User: The target is UPF0102 protein AQUSIP_16680 from Gammaproteobacteria.

Target sequence: MIMQDISRKKLGQLKELEAKRFLQGNGLALIEQNYRCYHGEIDLIMRDRDDIVFVEVRSRRRLDYGRAAETVNKNKQTKLARTAMHFLQKRDWLYKVNSRFDIIAMQKVDGEWQLEWIKNAFFSGI

Starting binder: DPFDRLFLAAQAGNARARELLRRRVRANRGKQQRIILTIHDDGSFTITFERRDDDDDGRPYYYEKFRIR

In silico complex, binder last:
Amino acid sequence: MIMQDISRKKLGQLKELEAKRFLQGNGLALIEQNYRCYHGEIDLIMRDRDDIVFVEVRSRRRLDYGRAAETVNKNKQTKLARTAMHFLQKRDWLYKVNSRFDIIAMQKVDGEWQLEWIKNAFFSGI
Amino acid sequence: DPFDRLFLAAQAGNARARELLRRRVRANRGKQQRIILTIHDDGSFTITFERRDDDDDGRPYYYEKFRIR
């Protein structure tokens, strides 16, 4: 029903908020949220000292079976890298700053809630 | 919300958790690191740190696990 659809959208926004708060508590500063271009979108763009950190926020479900929750597939990596390049170009930062890709995953495992932070989750060459 | 408790314990309200995170995250610069926070039914939580060798086929070199009440 309509209320169920609203709850799903709100749950996604709550997890993004929690990921942001967790990273800020670990010393990262927010640059931008929900950056979007025709290549794709990036959930959070943060600064960690001299690094620009592109963050993918994921919510694991039973259908993910653990494997999908540990990595981002190659097609998604390509979209994230192209979107990150677009952001860096727009800021005149491309090839002028260090950057990395991180994953924040939130899941329920054996009845217990987990937050997982994977730093340097994949290499993109940028 | 269980993530509110995790945030408070790790970031805002638990000095041991904050210092542990700070030390371990700082020590592993530039390499892939996995940090797992688990919220338990009794209100405590566990922080697990895993480090991976860039030359390894994805297995952790080692891990540390801390229970924080």

Model: All structures here are computed models of the complex, and every binding outcome is predicted rather than measured.

User: Round 1 makes the binder substitutions D4E+Q11M+V25H+R51A. What happens?

Model: D4 sits near target E18, Q11 touches target G25, loop residue V25 rests on target W117 and K119, and R51 has no steady partner. The model finds the variant less likely to bind. The first three replacements only graze the target, so lost packing may be responsible.

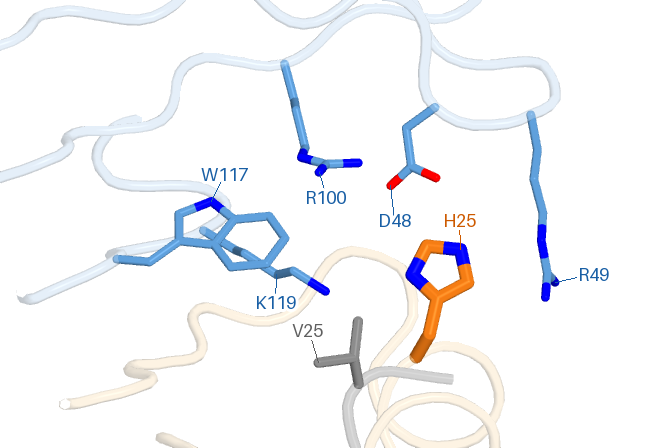
V25H near target W117 and K119, with the old side chain gray, the new one orange and target residues blue. Each close-up shows one of several predicted models, with close polar atoms joined by dashes; a bond that most other predictions lack is treated as absent in the text.

User: And F7Y+Q11N+V25I+Q33N?

Model: Besides the Q11 and V25 contacts, this involves helix residue F7, against target R21 and F22, and Q33, backbone-paired with target K119. Predicted binding becomes less likely. The binder shifts, Y7 only brushes target E18, and N11 loses contact, suggesting a poorly seated helix.

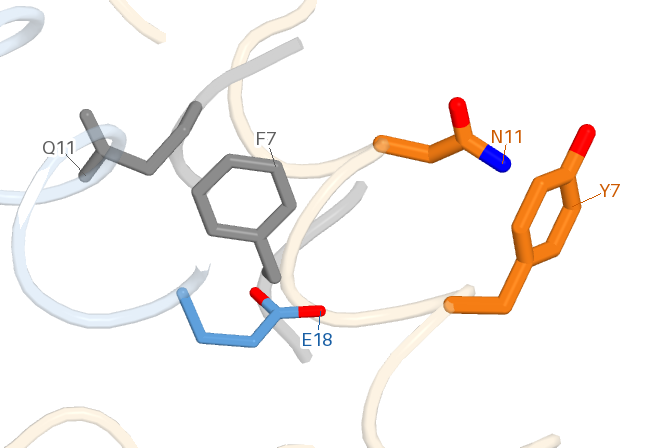
F7Y+Q11N near target E18, with the old binder laid onto the new pose.

User: What about F3L+L8S?

Model: Loop residue F3 covers target E18, M106 and W113 through L115, while helix residue L8 has no steady contact. This design is more likely to bind, by the model, and becomes the reference. L3 meets target K15, M106 and W113, S8 hydrogen-bonds to target E18, and F7 takes over the patch F3 held. That rearrangement probably helps, though neither substitution is tested alone.

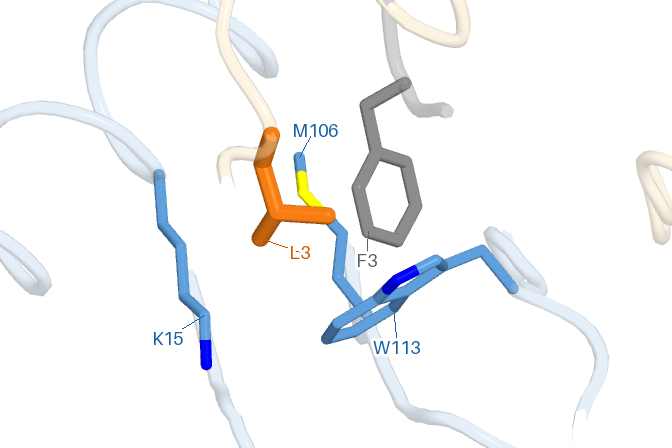
F3L near target K15, M106 and W113, with the old binder laid onto the new pose.

User: Round 4 tries R29N+I39R.

Model: Loop residue R29 forms a salt bridge with target D51, and strand residue I39 pairs with target W113. The modeled chance of binding is about the same, so the reference stays. R39 keeps the backbone bond. N29 loses the bridge but also escapes target R49's like charge, perhaps an even trade.

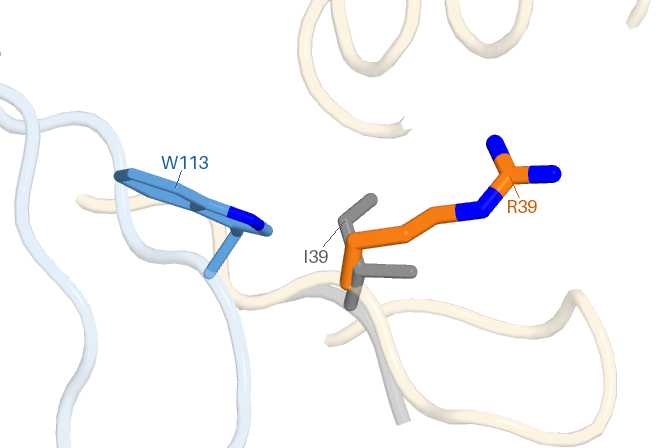
I39R beside target W113.

User: How does F7L+L21I+K31R+Q32M fare?

Model: F7 fills its new patch, L21 grazes target N26, and K31 and Q32 bond to target N120. Binding is predicted to be much less likely. L7 loses target M106, W113 and Q114, and M32 cannot make glutamine's side-chain hydrogen bonds. Either loss could matter.

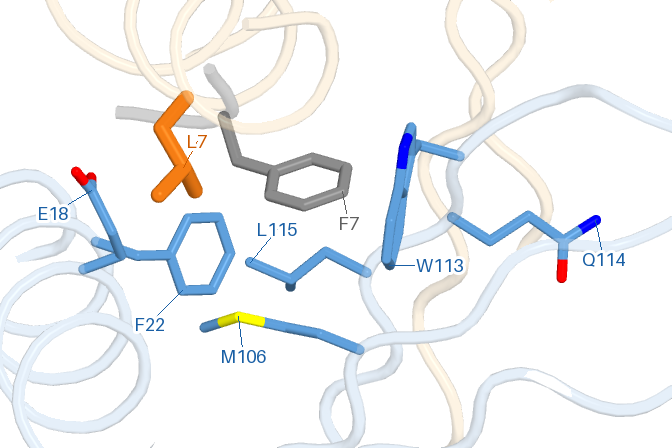
F7L among target E18, F22, M106, W113 and L115.

User: Next is R5K+K31M+Q33D+L37Y.

Model: R5, K31 and Q33 make backbone bonds to target E18, N120 and K119, respectively. Strand residue L37 pairs with target L115 and touches target F22. The model rates this far less likely to bind and cannot place it reliably. Tyrosine may be too bulky here, but its effect is not isolated.

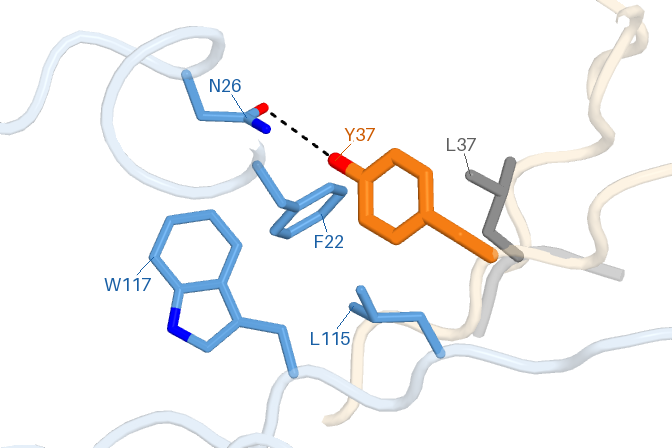
L37Y near target F22, L115 and W117.

User: What does D1T+L3I+R26P+K31R do?

Model: D1 forms a salt bridge with target K108, L3 lies on target K15, M106 and W113, R26 nears target R49, and K31 bonds to target N120. The predicted likelihood of binding falls sharply. The binder moves, the bridge disappears, and I3 meets target E18 and L115 instead, suggesting a dislodged N-terminus.

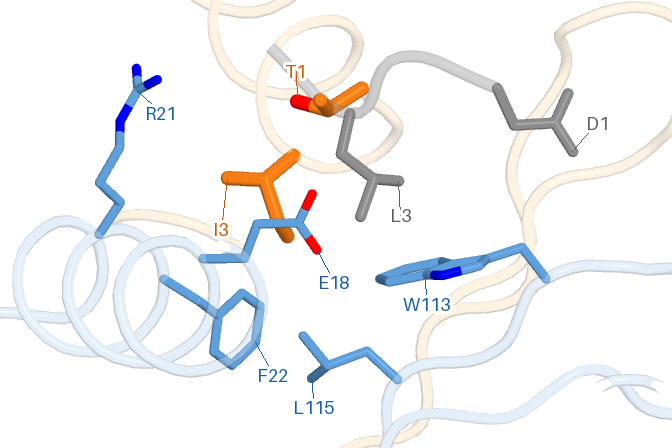
L3I+D1T near target E18, W113 and L115, with the old binder laid onto the new pose.

User: And L37N+H40V?

Model: Both lie on the pairing strand, L37 against target F22 and H40 hydrogen-bonded to target E112. The pair is much less likely to bind in the model, which finds no convincing arrangement. Losing a hydrophobic side chain and a hydrogen-bonding one plausibly loosens the strand.

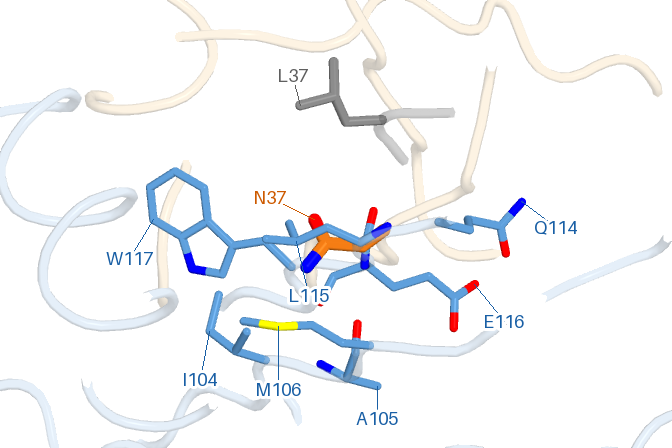
L37N near target M106, L115 and W117, laid onto the earlier pose.

User: Round 9 brings R5G+Q11L.

Model: Loop residue R5 bonds to target E18 but lies against the like-charged target R21, while Q11 contacts target F22 and G25. The model makes binding more likely, and both substitutions carry forward. G5 keeps the backbone bond and L11 rests on target F22. Relieved repulsion and a better hydrophobic match may both contribute.

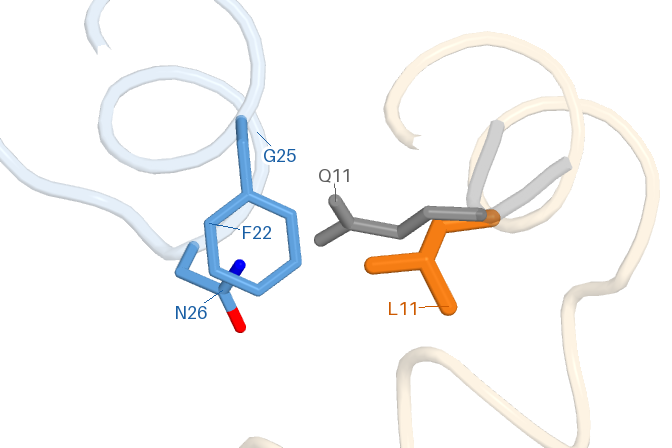
Q11L beside target F22, G25 and N26.

User: What about F7Y+R34P?

Model: F7 sits by target M106 and L115, and strand residue R34 forms a salt bridge with target E116. Predicted binding is far less likely, with no dependable placement. Proline removes the charge and probably distorts the strand, while tyrosine's hydroxyl may suit the greasy patch poorly.

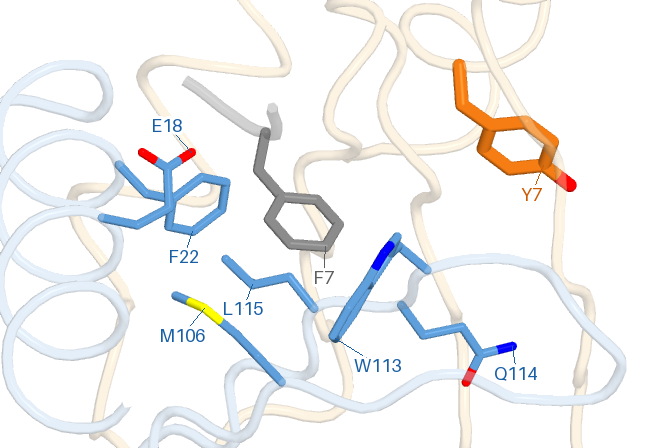
F7Y near target M106, W113 and L115, laid onto the earlier pose.

User: And Q33W+R34A?

Model: Q33 pairs with target K119, and R34 bridges to target E116. By the model, this one is less likely to bind. W33 retains the backbone bond, but A34 hardly reaches the target, making the missing salt bridge a likely cause.

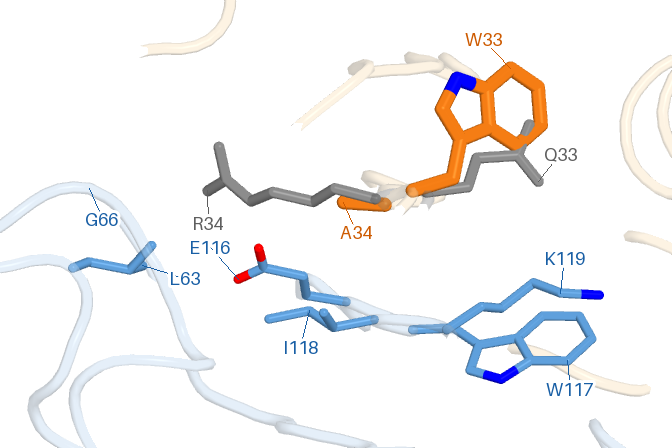
R34A+Q33W along target E116 through K119.

User: Round 12 tries L11M+L37N.

Model: Binder L11 touches target F22, and L37 pairs with target L115. Binding becomes much less likely in the prediction. Both new residues touch target F22 and the pairing survives, so the contacts do not explain it. Both rounds with L37N fare badly, hinting that this site needs a nonpolar residue.

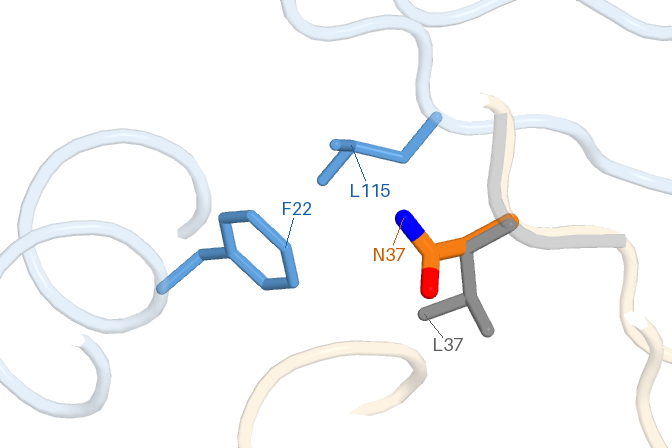
L37N beside target F22 and L115.

User: How about D1N+K31S+R34N+H40N?

Model: D1 now touches target L14, while K31, R34 and H40 bond to target N120, E116 and E112. The model judges the variant far less likely to bind and leaves its position uncertain. Shortening several polar side chains may strip the strand of support.

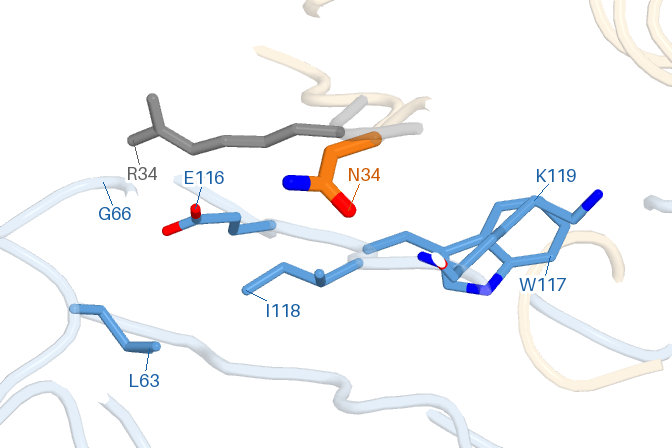
R34N near target E116 and I118, laid onto the earlier pose.

User: What happens with F7R+V25N+Q33G+H40F?

Model: F7 occupies its patch, V25 and Q33 contact target K119, and H40 bonds to target E112. The computed chance of binding drops steeply. In a shifted pose, R7 keeps only target W113 and F40 loses the hydrogen bond. A charge probably suits the hydrophobic patch badly, and glycine may slacken the strand.

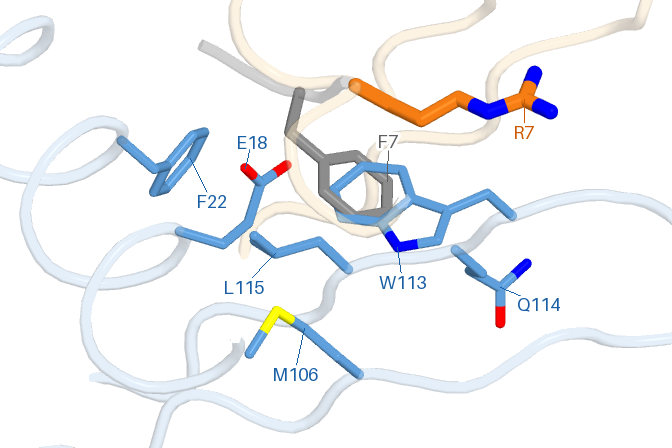
F7R among target E18, M106, W113 and L115.

User: Round 15 is L6A+I39V+D54I+R67E.

Model: L6 contacts target E18 and W113, I39 pairs with target W113, and D54 and R67 have no steady partners. The result is more likely to bind, by the model, and is the new reference. A6 and V39 preserve their contacts, E67 stays clear, and loop residue I54 reaches target N120, F122 and F123. That added hydrophobic contact is a plausible but unisolated contributor.

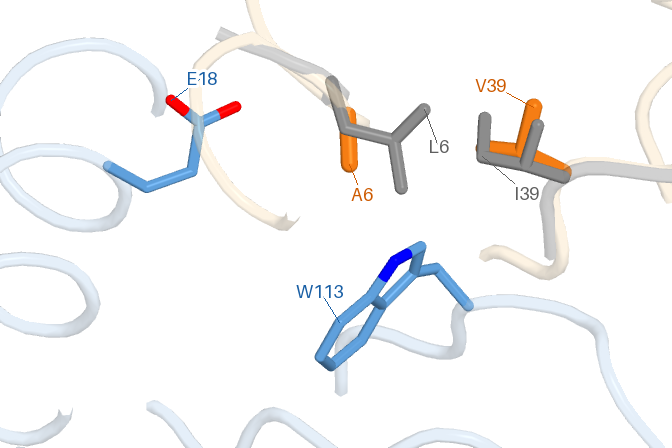
L6A+I39V near target E18 and W113.

User: And P2H+L3H+R34N+I35W?

Model: P2 grazes target W113, and L3 nestles among target L14, K15, E18 and W113. R34 bridges to target E116, and I35 lies on target W117 and K119. Modeled binding is much less likely, and no trustworthy complex emerges. Polarity at position 3, the lost charge or crowding at 35 could each be responsible.

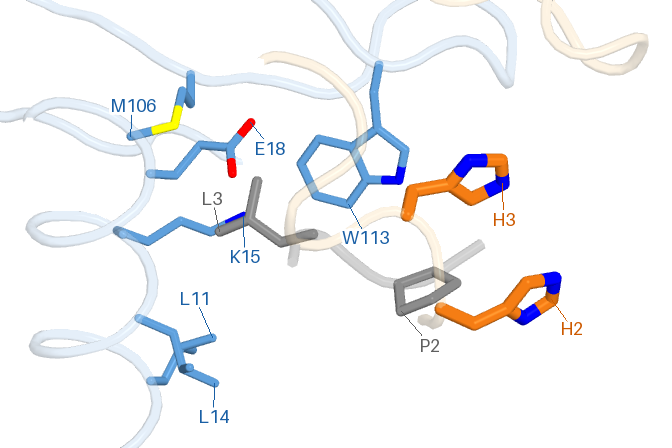
L3H+P2H near target L14, K15, E18 and W113.

User: What does R26E+K65Y do?

Model: Loop residue R26 has a backbone bond to target K119, and K65 makes no steady contact. The model considers binding less likely. E26 gains a salt bridge with target R49, but positions 25 and 26 lose their hold on target K119, which may outweigh it.

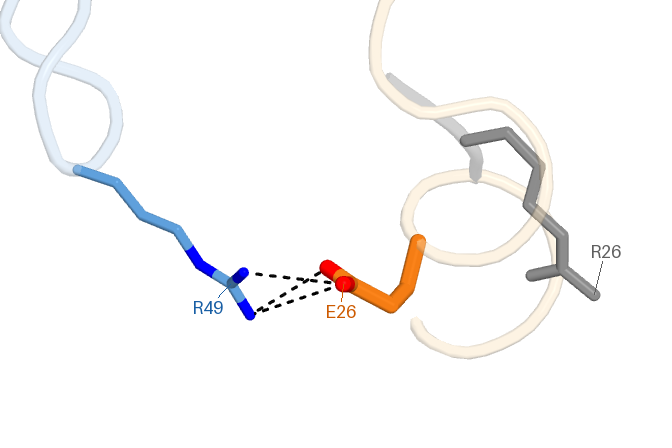
R26E near target R49, with the old binder laid onto the new pose.

User: How does S8E+H40N fare?

Model: S8 hydrogen-bonds to target E18, and H40 to target E112. This variant is predicted to be far less likely to bind. E8 bridges to target R21 but gives up target E18, and N40 only skims target E112. The new bridge apparently cannot replace those hydrogen bonds.

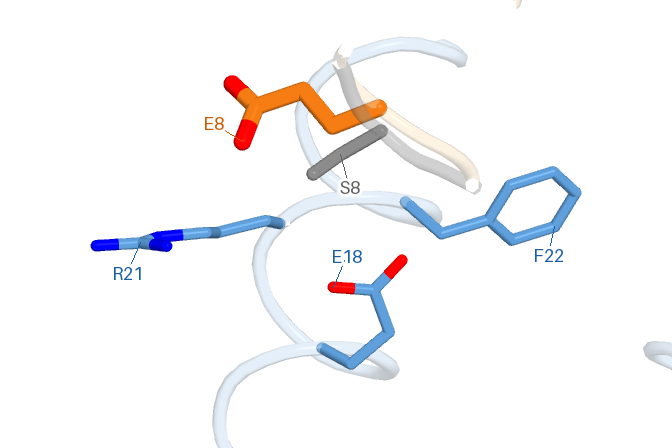
S8E beside target E18, R21 and F22.

User: Which design is best overall, and what does this target want?

Model: The round 15 reference, carrying F3L+R5G+L6A+L8S+Q11L+I39V+D54I+R67E, is far more likely to bind than the starting design, by the model.

Its sequence: DPLDGAFSAALAGNARARELLRRRVRANRGKQQRIILTVHDDGSFTITFERRDIDDDGRPYYYEKFEIR

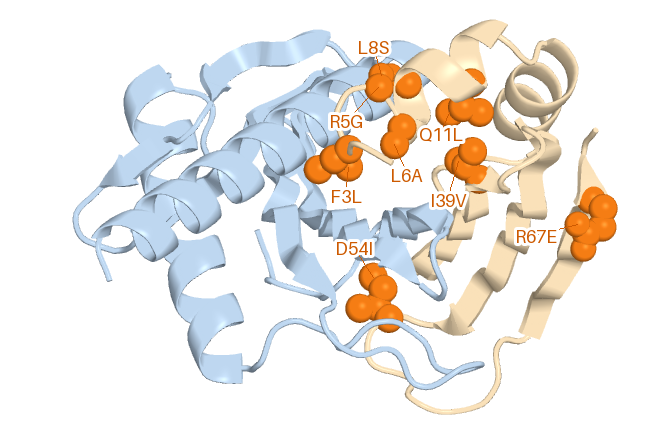
The final complex, with the target pale blue, the binder pale orange and side chains that differ from the start as orange spheres.

The predictions favor a binder strand whose residues 33, 35, 37 and 39 pair with the target backbone from K119 to W113. Along it, they favor hydrophobic I35 and L37, with Q32, R34 and H40 making polar bonds to target N120, E116 and E112.

Near the binder's N-terminus, they favor leucine at 3, phenylalanine at 7 against target M106, W113 and L115, and small residues at 5, 6 and 8 bonding to target E18. Binder L11 and I54 add hydrophobic contacts with the target's phenylalanines.

They disfavor replacing F7, putting asparagine or tyrosine at 37, removing R34 or H40, and trading existing hydrogen bonds for new salt bridges. Because every round combines substitutions, these preferences for single positions remain inferences.